Side-chain swaps in a minibinder against a bacterial VapC toxin

The target was a bacterial VapC family toxin from a type II toxin-antitoxin system.

Target sequence: MNVLLDTHAFLWWVIDDAQLSTTAKAIIAEPANIIYLSVVSAWEIIIKERTGKLSLPESPETYILSRLTANRFVIPI

Starting binder: MSKEEKDLKLLKKYFKKFSKEVKKDGKDTKKVIKFYYSLIDDFKEDIEKNNISPDEADIMLSTLKLALKAYKIRAKNQ

Here is the predicted structure of the unmutated complex.
Amino acid sequence: MNVLLDTHAFLWWVIDDAQLSTTAKAIIAEPANIIYLSVVSAWEIIIKERTGKLSLPESPETYILSRLTANRFVIPI
Amino acid sequence: MSKEEKDLKLLKKYFKKFSKEVKKDGKDTKKVIKFYYSLIDDFKEDIEKNNISPDEADIMLSTLKLALKAYKIRAKNQ
Repeated sequence: MNVLLDTHAFLWWVIDDAQLSTTAKAIIAEPANIIYLSVVSAWEIIIKERTGKLSLPESPETYILSRLTANRFVIPI
Repeated sequence: MSKEEKDLKLLKKYFKKFSKEVKKDGKDTKKVIKFYYSLIDDFKEDIEKNNISPDEADIMLSTLKLALKAYKIRAKNQ
């Protein structure tokens, strides 16, 4: 199935945060599912990093892109 | 309208234009990339016209560049 993640769900999944429900983790982990991250969520992530509200190990552009390729996530174009 | 709403509206406008081009010509990667750079030139004019700060402009440009990179990855894998 196709699943759209909001910004918080995406970040919680990447860091394995307990705030992401067991049900949500199972949906994201299912290989048959296509997981989508909107351009608005990407924009929000970049804003949070630039304003110091989110710490990433690399630029937000590089971080998001590497997670998309590694994790079956898609930015719908 | 708030500053954030104005910025989001402008970002969505240009992302929509890019998305339409990908849907139309997405198998022609060179054409899509060429369209993107022309689109960015237009976007920069609108940034100036709307008095958007350099920091806000950089965030929106970074977001659009990420969309291009995401497109390139999909095109390469097809």

Nothing here was measured in the laboratory: all structures and effects on binding are computed predictions.

The first mutant had arginine in place of Ile59, leucine in place of Thr63 and serine in place of Arg74. Ile59 had rested against the target's Ile46, Ile47 and Arg50, Thr63 against its Trp43, and Arg74 against its Val74. The combination was predicted to be very harmful, and the starting binder remained the reference. No reliable pose emerged. A positive charge beside the target's Arg50 may have been costly, but no swap could be blamed individually.

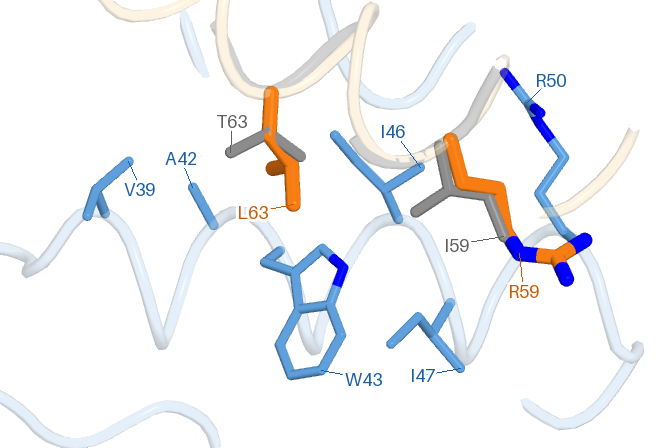
Arg59 and Leu63 laid onto the earlier pose near the target's Trp43, Ile46, Ile47 and Arg50, with old side chains gray, new ones orange and target residues blue. These views use one predicted model apiece and draw its polar contacts as dashes; the text follows the consensus of the predictions, so the two can differ.

Next came arginine in place of Glu4, which had only grazed the target's Trp43. This was predicted to be harmless but no real help, and it was not kept. Arg4 lay against the target's Trp43 and Ile47, and the binder's Asp7 also reached Trp43, so extra contact alone was evidently not enough.

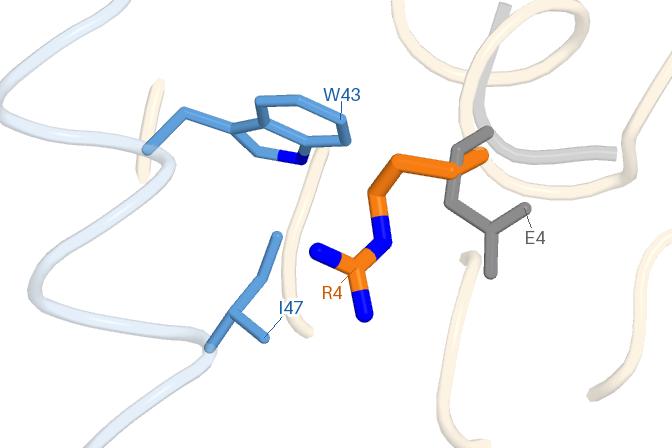
Arginine in place of Glu4, with the target's Trp43 and Ile47.

Another mutant put glutamate in place of Ile73, which had leaned on the target's Leu65. The modelled interaction got stronger, and this became the reference. Glu73 merely brushed the target's Thr69, but the binder's Asp7 now met Trp43, while its Ser62 touched Ile46 and hydrogen-bonded to Arg50. The benefit may have come from a small resettling of the binder.

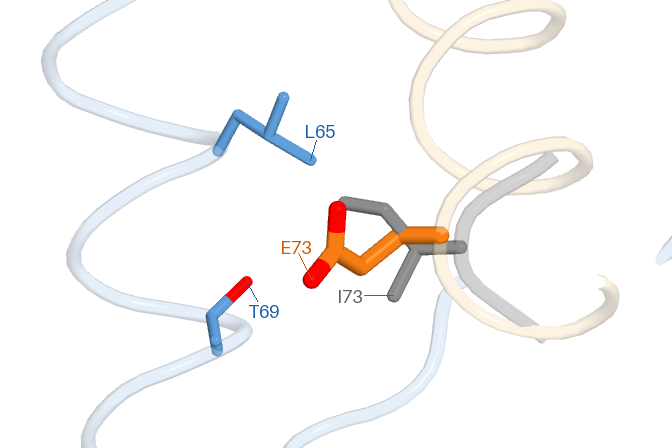
Glutamate in place of Ile73, with the target's Leu65 and Thr69.

Then came tyrosine in place of Asp7, isoleucine in place of Val22 and histidine in place of Glu73. The old residues had touched the target's Trp43, Ile77 and, faintly, Thr69, respectively. The modelled interaction became much weaker. His73 settled against Thr69, but Tyr7 hardly reached Trp43, and neither Ile22 nor the binder's Phe18 held Ile77. The binder's Ser62 also lost Ile46 and Arg50, suggesting a poorer fit across the site.

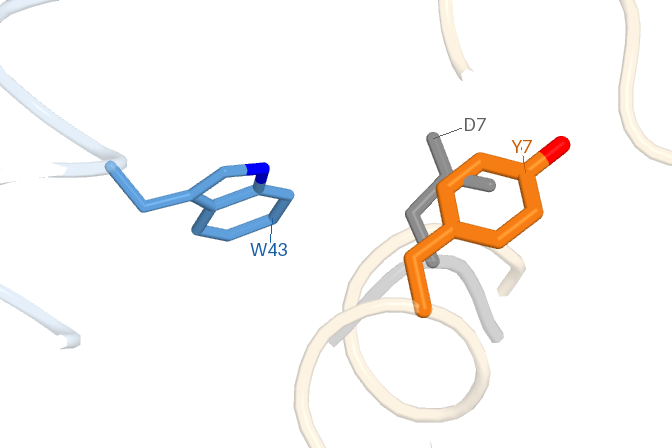
Tyrosine in place of Asp7, with the target's Trp43.

The following mutant carried glutamine in place of Leu8, leucine in place of Ile59 and glutamate in place of Lys69. On the target, Leu8 had covered Val40 and Trp43, Ile59 had met Ile46, Ile47 and Arg50, and Lys69 had lain on Leu65. These swaps were predicted to be severely harmful, leaving no dependable pose. Polar glutamine on a greasy patch was one plausible cause, as were the altered branching and the reversed charge.

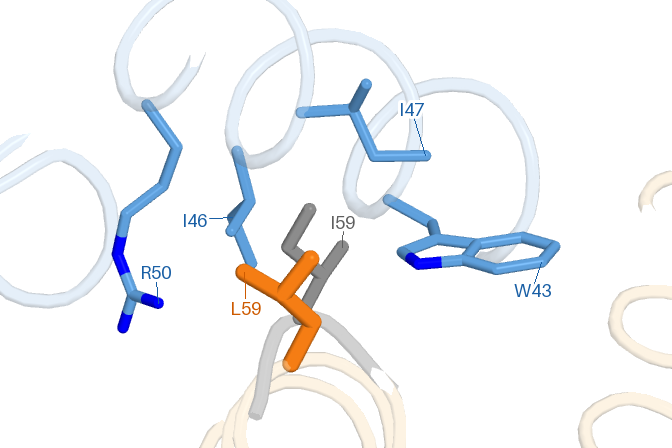
Leucine in place of Ile59, with the target's Trp43, Ile46, Ile47 and Arg50.

Tyrosine in place of Asp7 returned, with tyrosine in place of Phe18 and methionine in place of Leu66. Asp7 had contacted the target's Trp43, Phe18 its Ile77, and Leu66 its Ile64, Leu65 and Ile75. The result was a far weaker modelled interaction. Tyr7 stayed on Trp43, but Tyr18 let go of Ile77, and Met66 traded Leu65 for Glu61. The binder's Arg74 also lost the hydrogen bond it made in the reference to the backbone of the target's Ile75. Together, these changes probably loosened the hold on the target's loop.

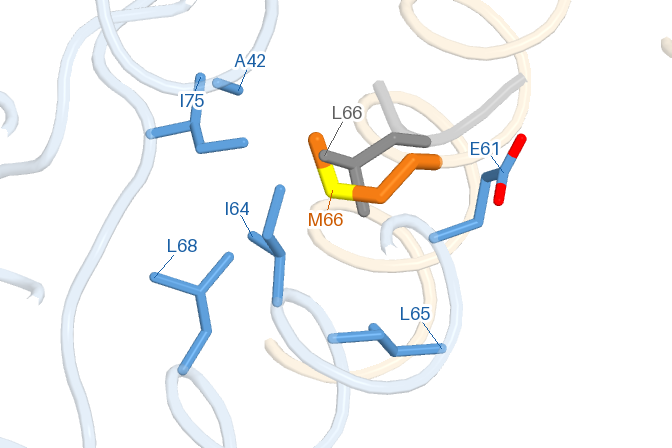
Methionine in place of Leu66, with the target's Glu61, Ile64, Leu65 and Ile75.

The next swaps were proline in place of Glu4, serine in place of Asp7 and alanine in place of Ser19. Glu4 had skimmed the target's Trp43, Asp7 had rested on it, and Ser19 had touched its Ile77. The modelled interaction got weaker. Pro4 met Trp43 and Ala19 kept Ile77, but Ser7 largely withdrew, and the binder's Ser62 lost its bond to Arg50. Those losses may have outweighed a new contact between the binder's Phe15 and the target's Ile75.

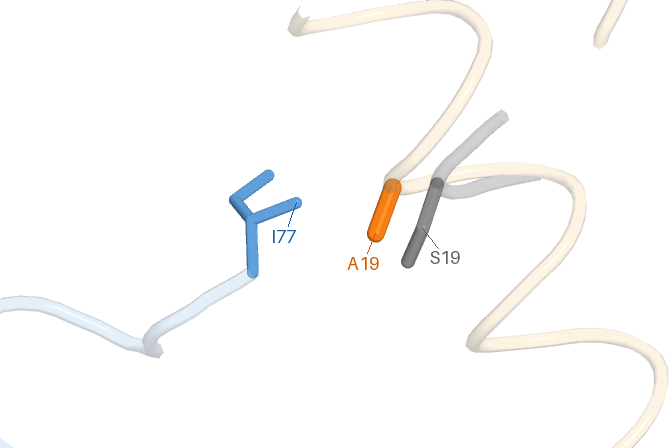
Alanine in place of Ser19, with the target's Ile77.

One mutant combined leucine in place of Phe15, arginine in place of Leu66 and phenylalanine in place of Ala67. Phe15 had spanned the target's Val39 and Ile77, Leu66 had sat among its Ile64, Leu65 and Ile75, and Ala67 had just reached Ile77. The set was predicted to be very harmful. No convincing pose was found, perhaps because a charge and a bulky ring had entered a close-fitting nonpolar region.

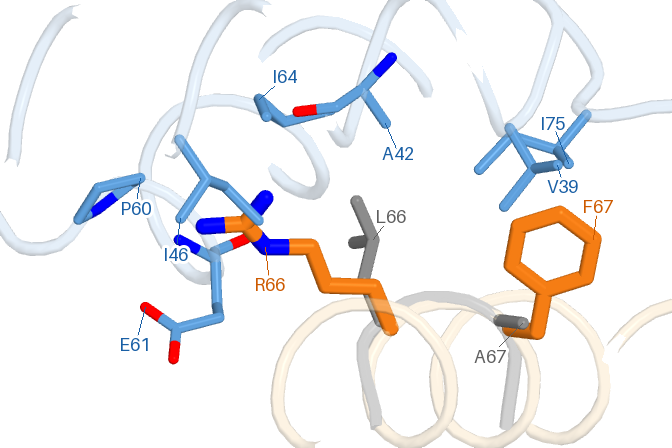
Arg66 and Phe67 laid onto the earlier pose, near the target's Val39, Ala42, Ile46, Glu61, Ile64 and Ile75.

Serine in place of Thr63 removed just a methyl group from a residue lying against the target's Trp43. The modelled interaction got much weaker. Ser63 still touched Trp43, but the binder's Asp7 lost that ring as Glu4 gained it, Phe15 moved from the target's Ile77 to Ile75, and Ser62 lost Ile46. Threonine's particular shape seemed to help seat the binder.

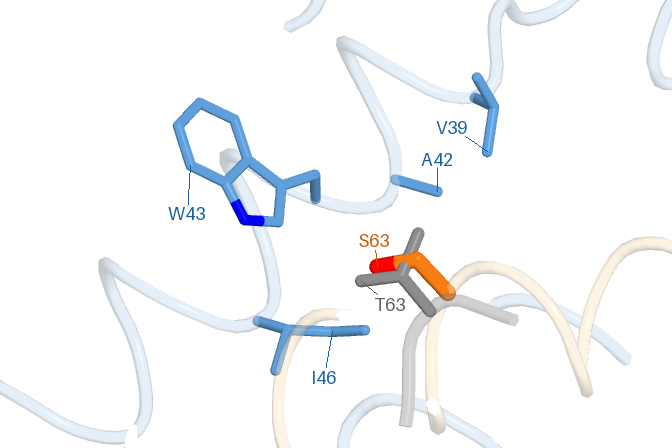
Serine in place of Thr63, with the target's Val39, Ala42, Trp43 and Ile46.

Proline in place of Glu4 was then joined by tryptophan in place of Asp58 and tyrosine in place of Leu66. Glu4 had grazed the target's Trp43, Asp58 had formed a salt bridge with its Arg50, and Leu66 had nestled against its Ile64, Leu65 and Ile75. Great harm was predicted, and the binder found no trustworthy pose. Removing the charge pair or crowding the nonpolar patch could each have contributed.

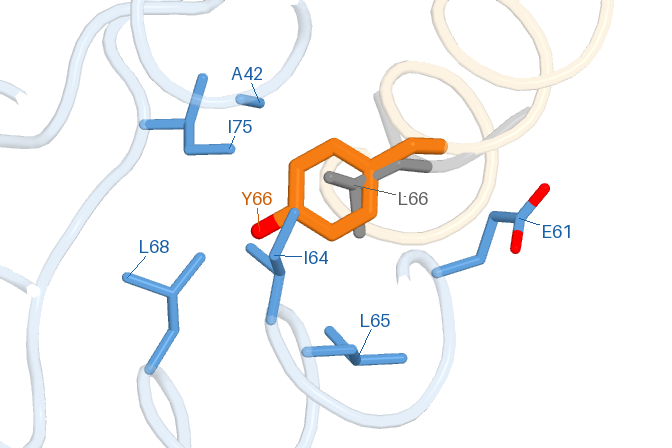
Tyrosine in place of Leu66, with the target's Glu61, Ile64, Leu65, Leu68 and Ile75.

Next were leucine in place of Met60, alanine in place of Ser62 and arginine in place of Lys69. Met60 had scarcely touched the target's Trp43, Ser62 had met its Ile46 and hydrogen-bonded to Arg50 and Glu61, and Lys69 had lain on its Leu65. This mutant was predicted to be helpful and became the reference. Leu60 pressed on Trp43, Ala62 touched Glu61, and Arg69 kept Leu65. The binder's Phe15 gained Ile75, while Phe18 lost Ile77 and Leu66 lost Ile75. Better cover of Trp43 and alanine's preference for helices may have offset the lost hydrogen bonds, though neither swap was tested alone.

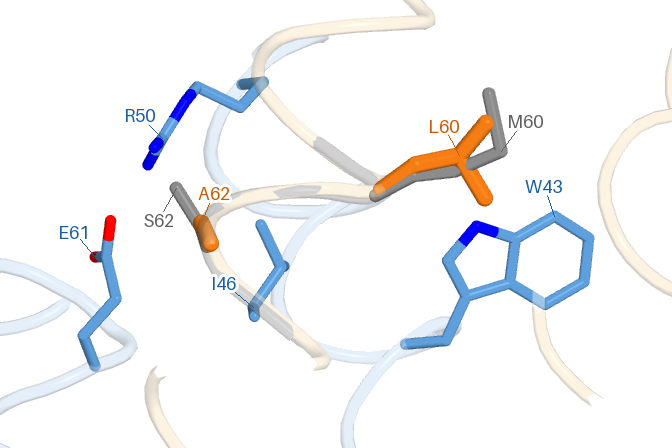
Alanine in place of Ser62 and leucine in place of Met60, with the target's Trp43, Ile46, Arg50 and Glu61.

Isoleucine in place of Ser19 enlarged a residue that touched the target's Ile77. The modelled interaction weakened sharply. Ile19 kept that contact, but the binder's Val22 lost it, while its Glu4, Leu11 and Ala62 gained the target's Trp43, Val39 and Ile46, respectively. Extra bulk may have shifted the helix, but the contacts did not explain so large a drop.

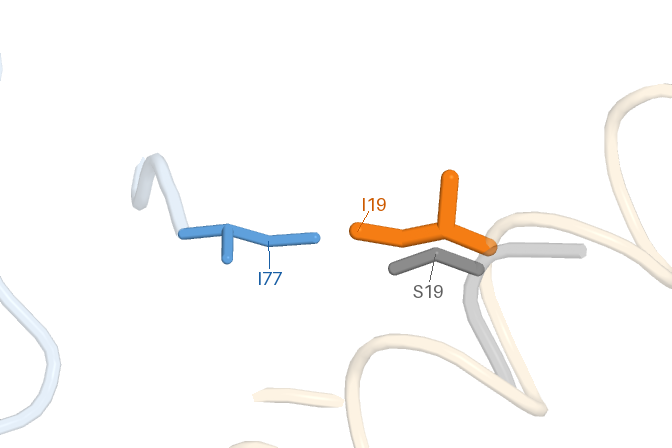
Isoleucine in place of Ser19 beside the target's Ile77, with the old binder laid onto the new pose.

Arginine in place of Glu4 reappeared, alongside arginine in place of Lys65 and isoleucine in place of Ala70. Glu4 had skimmed the target's Trp43, Lys65 had made no lasting contact, and Ala70 had brushed its Leu65 and Ile75. The modelled interaction got stronger, making this the reference. Arg4 covered the target's Trp43 and Ile47, Arg65 formed a salt bridge with Glu61 despite lying near the positive Arg50, and Ile70 reached Leu68, Ile75 and Ile77. Neighboring contacts shifted too, with the binder's Phe18 regaining Ile77 and Ser19 losing it. Since Arg4 alone had made little difference earlier, the charge pair and fuller nonpolar packing were the likelier contributors.

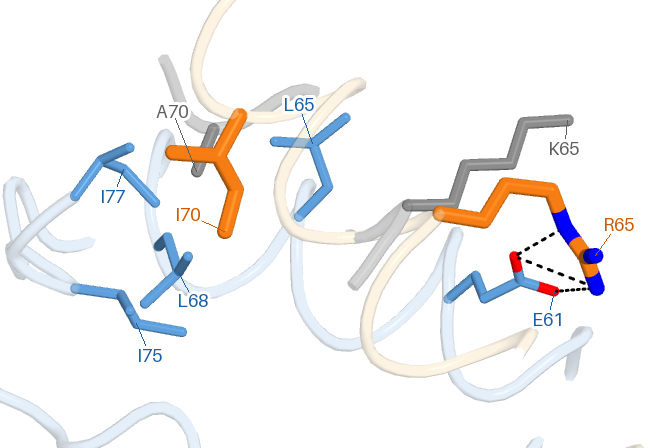
Isoleucine in place of Ala70 and arginine in place of Lys65, with the target's Glu61, Leu65, Leu68, Ile75 and Ile77.

A single swap put leucine in place of Arg74, which had hydrogen-bonded to the backbone of the target's Ile75. It was predicted to be very harmful. Leu74 made no stable contact, probably because its shorter, nonpolar side chain could not offer that bond.

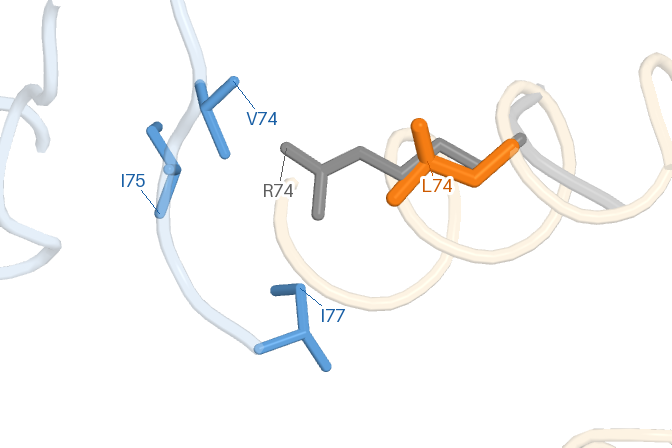
Leucine in place of Arg74, with the target's Val74, Ile75 and Ile77.

Leucine in place of Arg65 changed the binder residue that paired with the target's Glu61 near Arg50. A weaker modelled interaction followed. The new leucine had no steady partner, suggesting that the salt bridge had been worth more than any repulsion from Arg50.

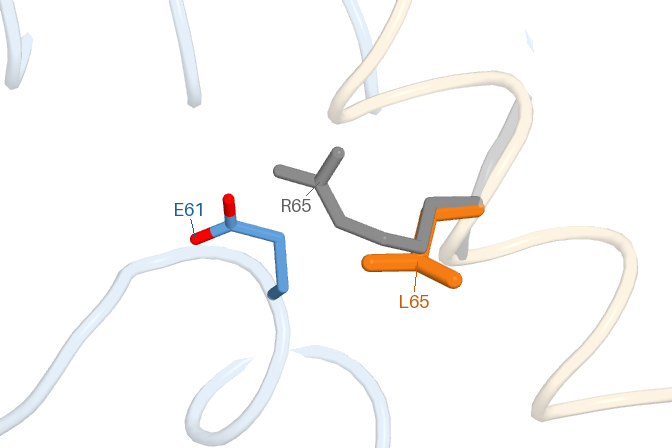
Leucine in place of Arg65, with the target's Glu61.

Another mutant had alanine in place of Leu60, lysine in place of Arg65 and tyrosine in place of Arg74. The old residues had engaged the target's Trp43, Glu61 and Ile75 backbone, respectively. The modelled interaction got far weaker. Tyr74 preserved the backbone hydrogen bond, but Ala60 and Lys65 lost touch with the target, and the binder's Asp7 left Trp43. Those losses offered a likely explanation, and tyrosine's own effect remained unknown.

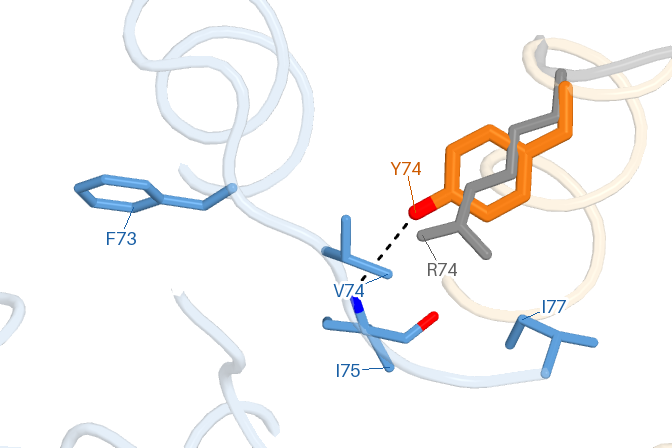
Tyrosine in place of Arg74, with the target's Phe73, Val74, Ile75 and Ile77.

The best design overall carried Arg4, Leu60, Ala62, Arg65, Arg69, Ile70 and Glu73. Its modelled interaction was far stronger than the starting binder's, and its interface was predicted with confidence.

Final binder: MSKREKDLKLLKKYFKKFSKEVKKDGKDTKKVIKFYYSLIDDFKEDIEKNNISPDEADILLATLRLALRIYKERAKNQ

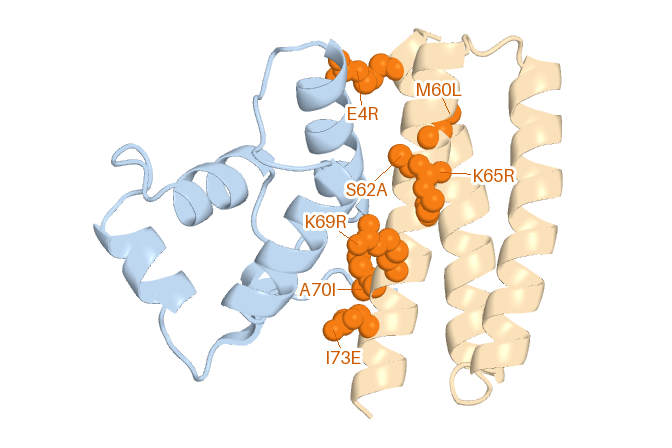
The final complex, with the target pale blue, the binder pale orange and side chains that differ from the start as orange spheres.

For this target, the predictions favored close nonpolar packing on two patches. The binder's Leu8, Leu11, Ile59, Leu60 and Thr63 covered the region around the target's Trp43, Ile46 and Ile47, with Arg4 and Asp7 at its edge. The binder's Phe15, Phe18, Val22, Leu66 and Ile70 covered the region around the target's Ile64, Leu68, Ile75 and Ile77. Favored designs also had alanine at binder position 62 and glutamate at 73.

The predictions also favored well-placed polar partners: the binder's Asp58 for the target's Arg50, Arg65 for Glu61, Arg69 for Thr62, and Arg74 for the backbone of Ile75. The clearest things to avoid, each tested alone, were shrinking the binder's Thr63 to serine, enlarging Ser19 to isoleucine, and putting leucine in place of Arg65 or Arg74. Charges or large rings in the nonpolar center also looked risky, although that evidence came only from combined swaps.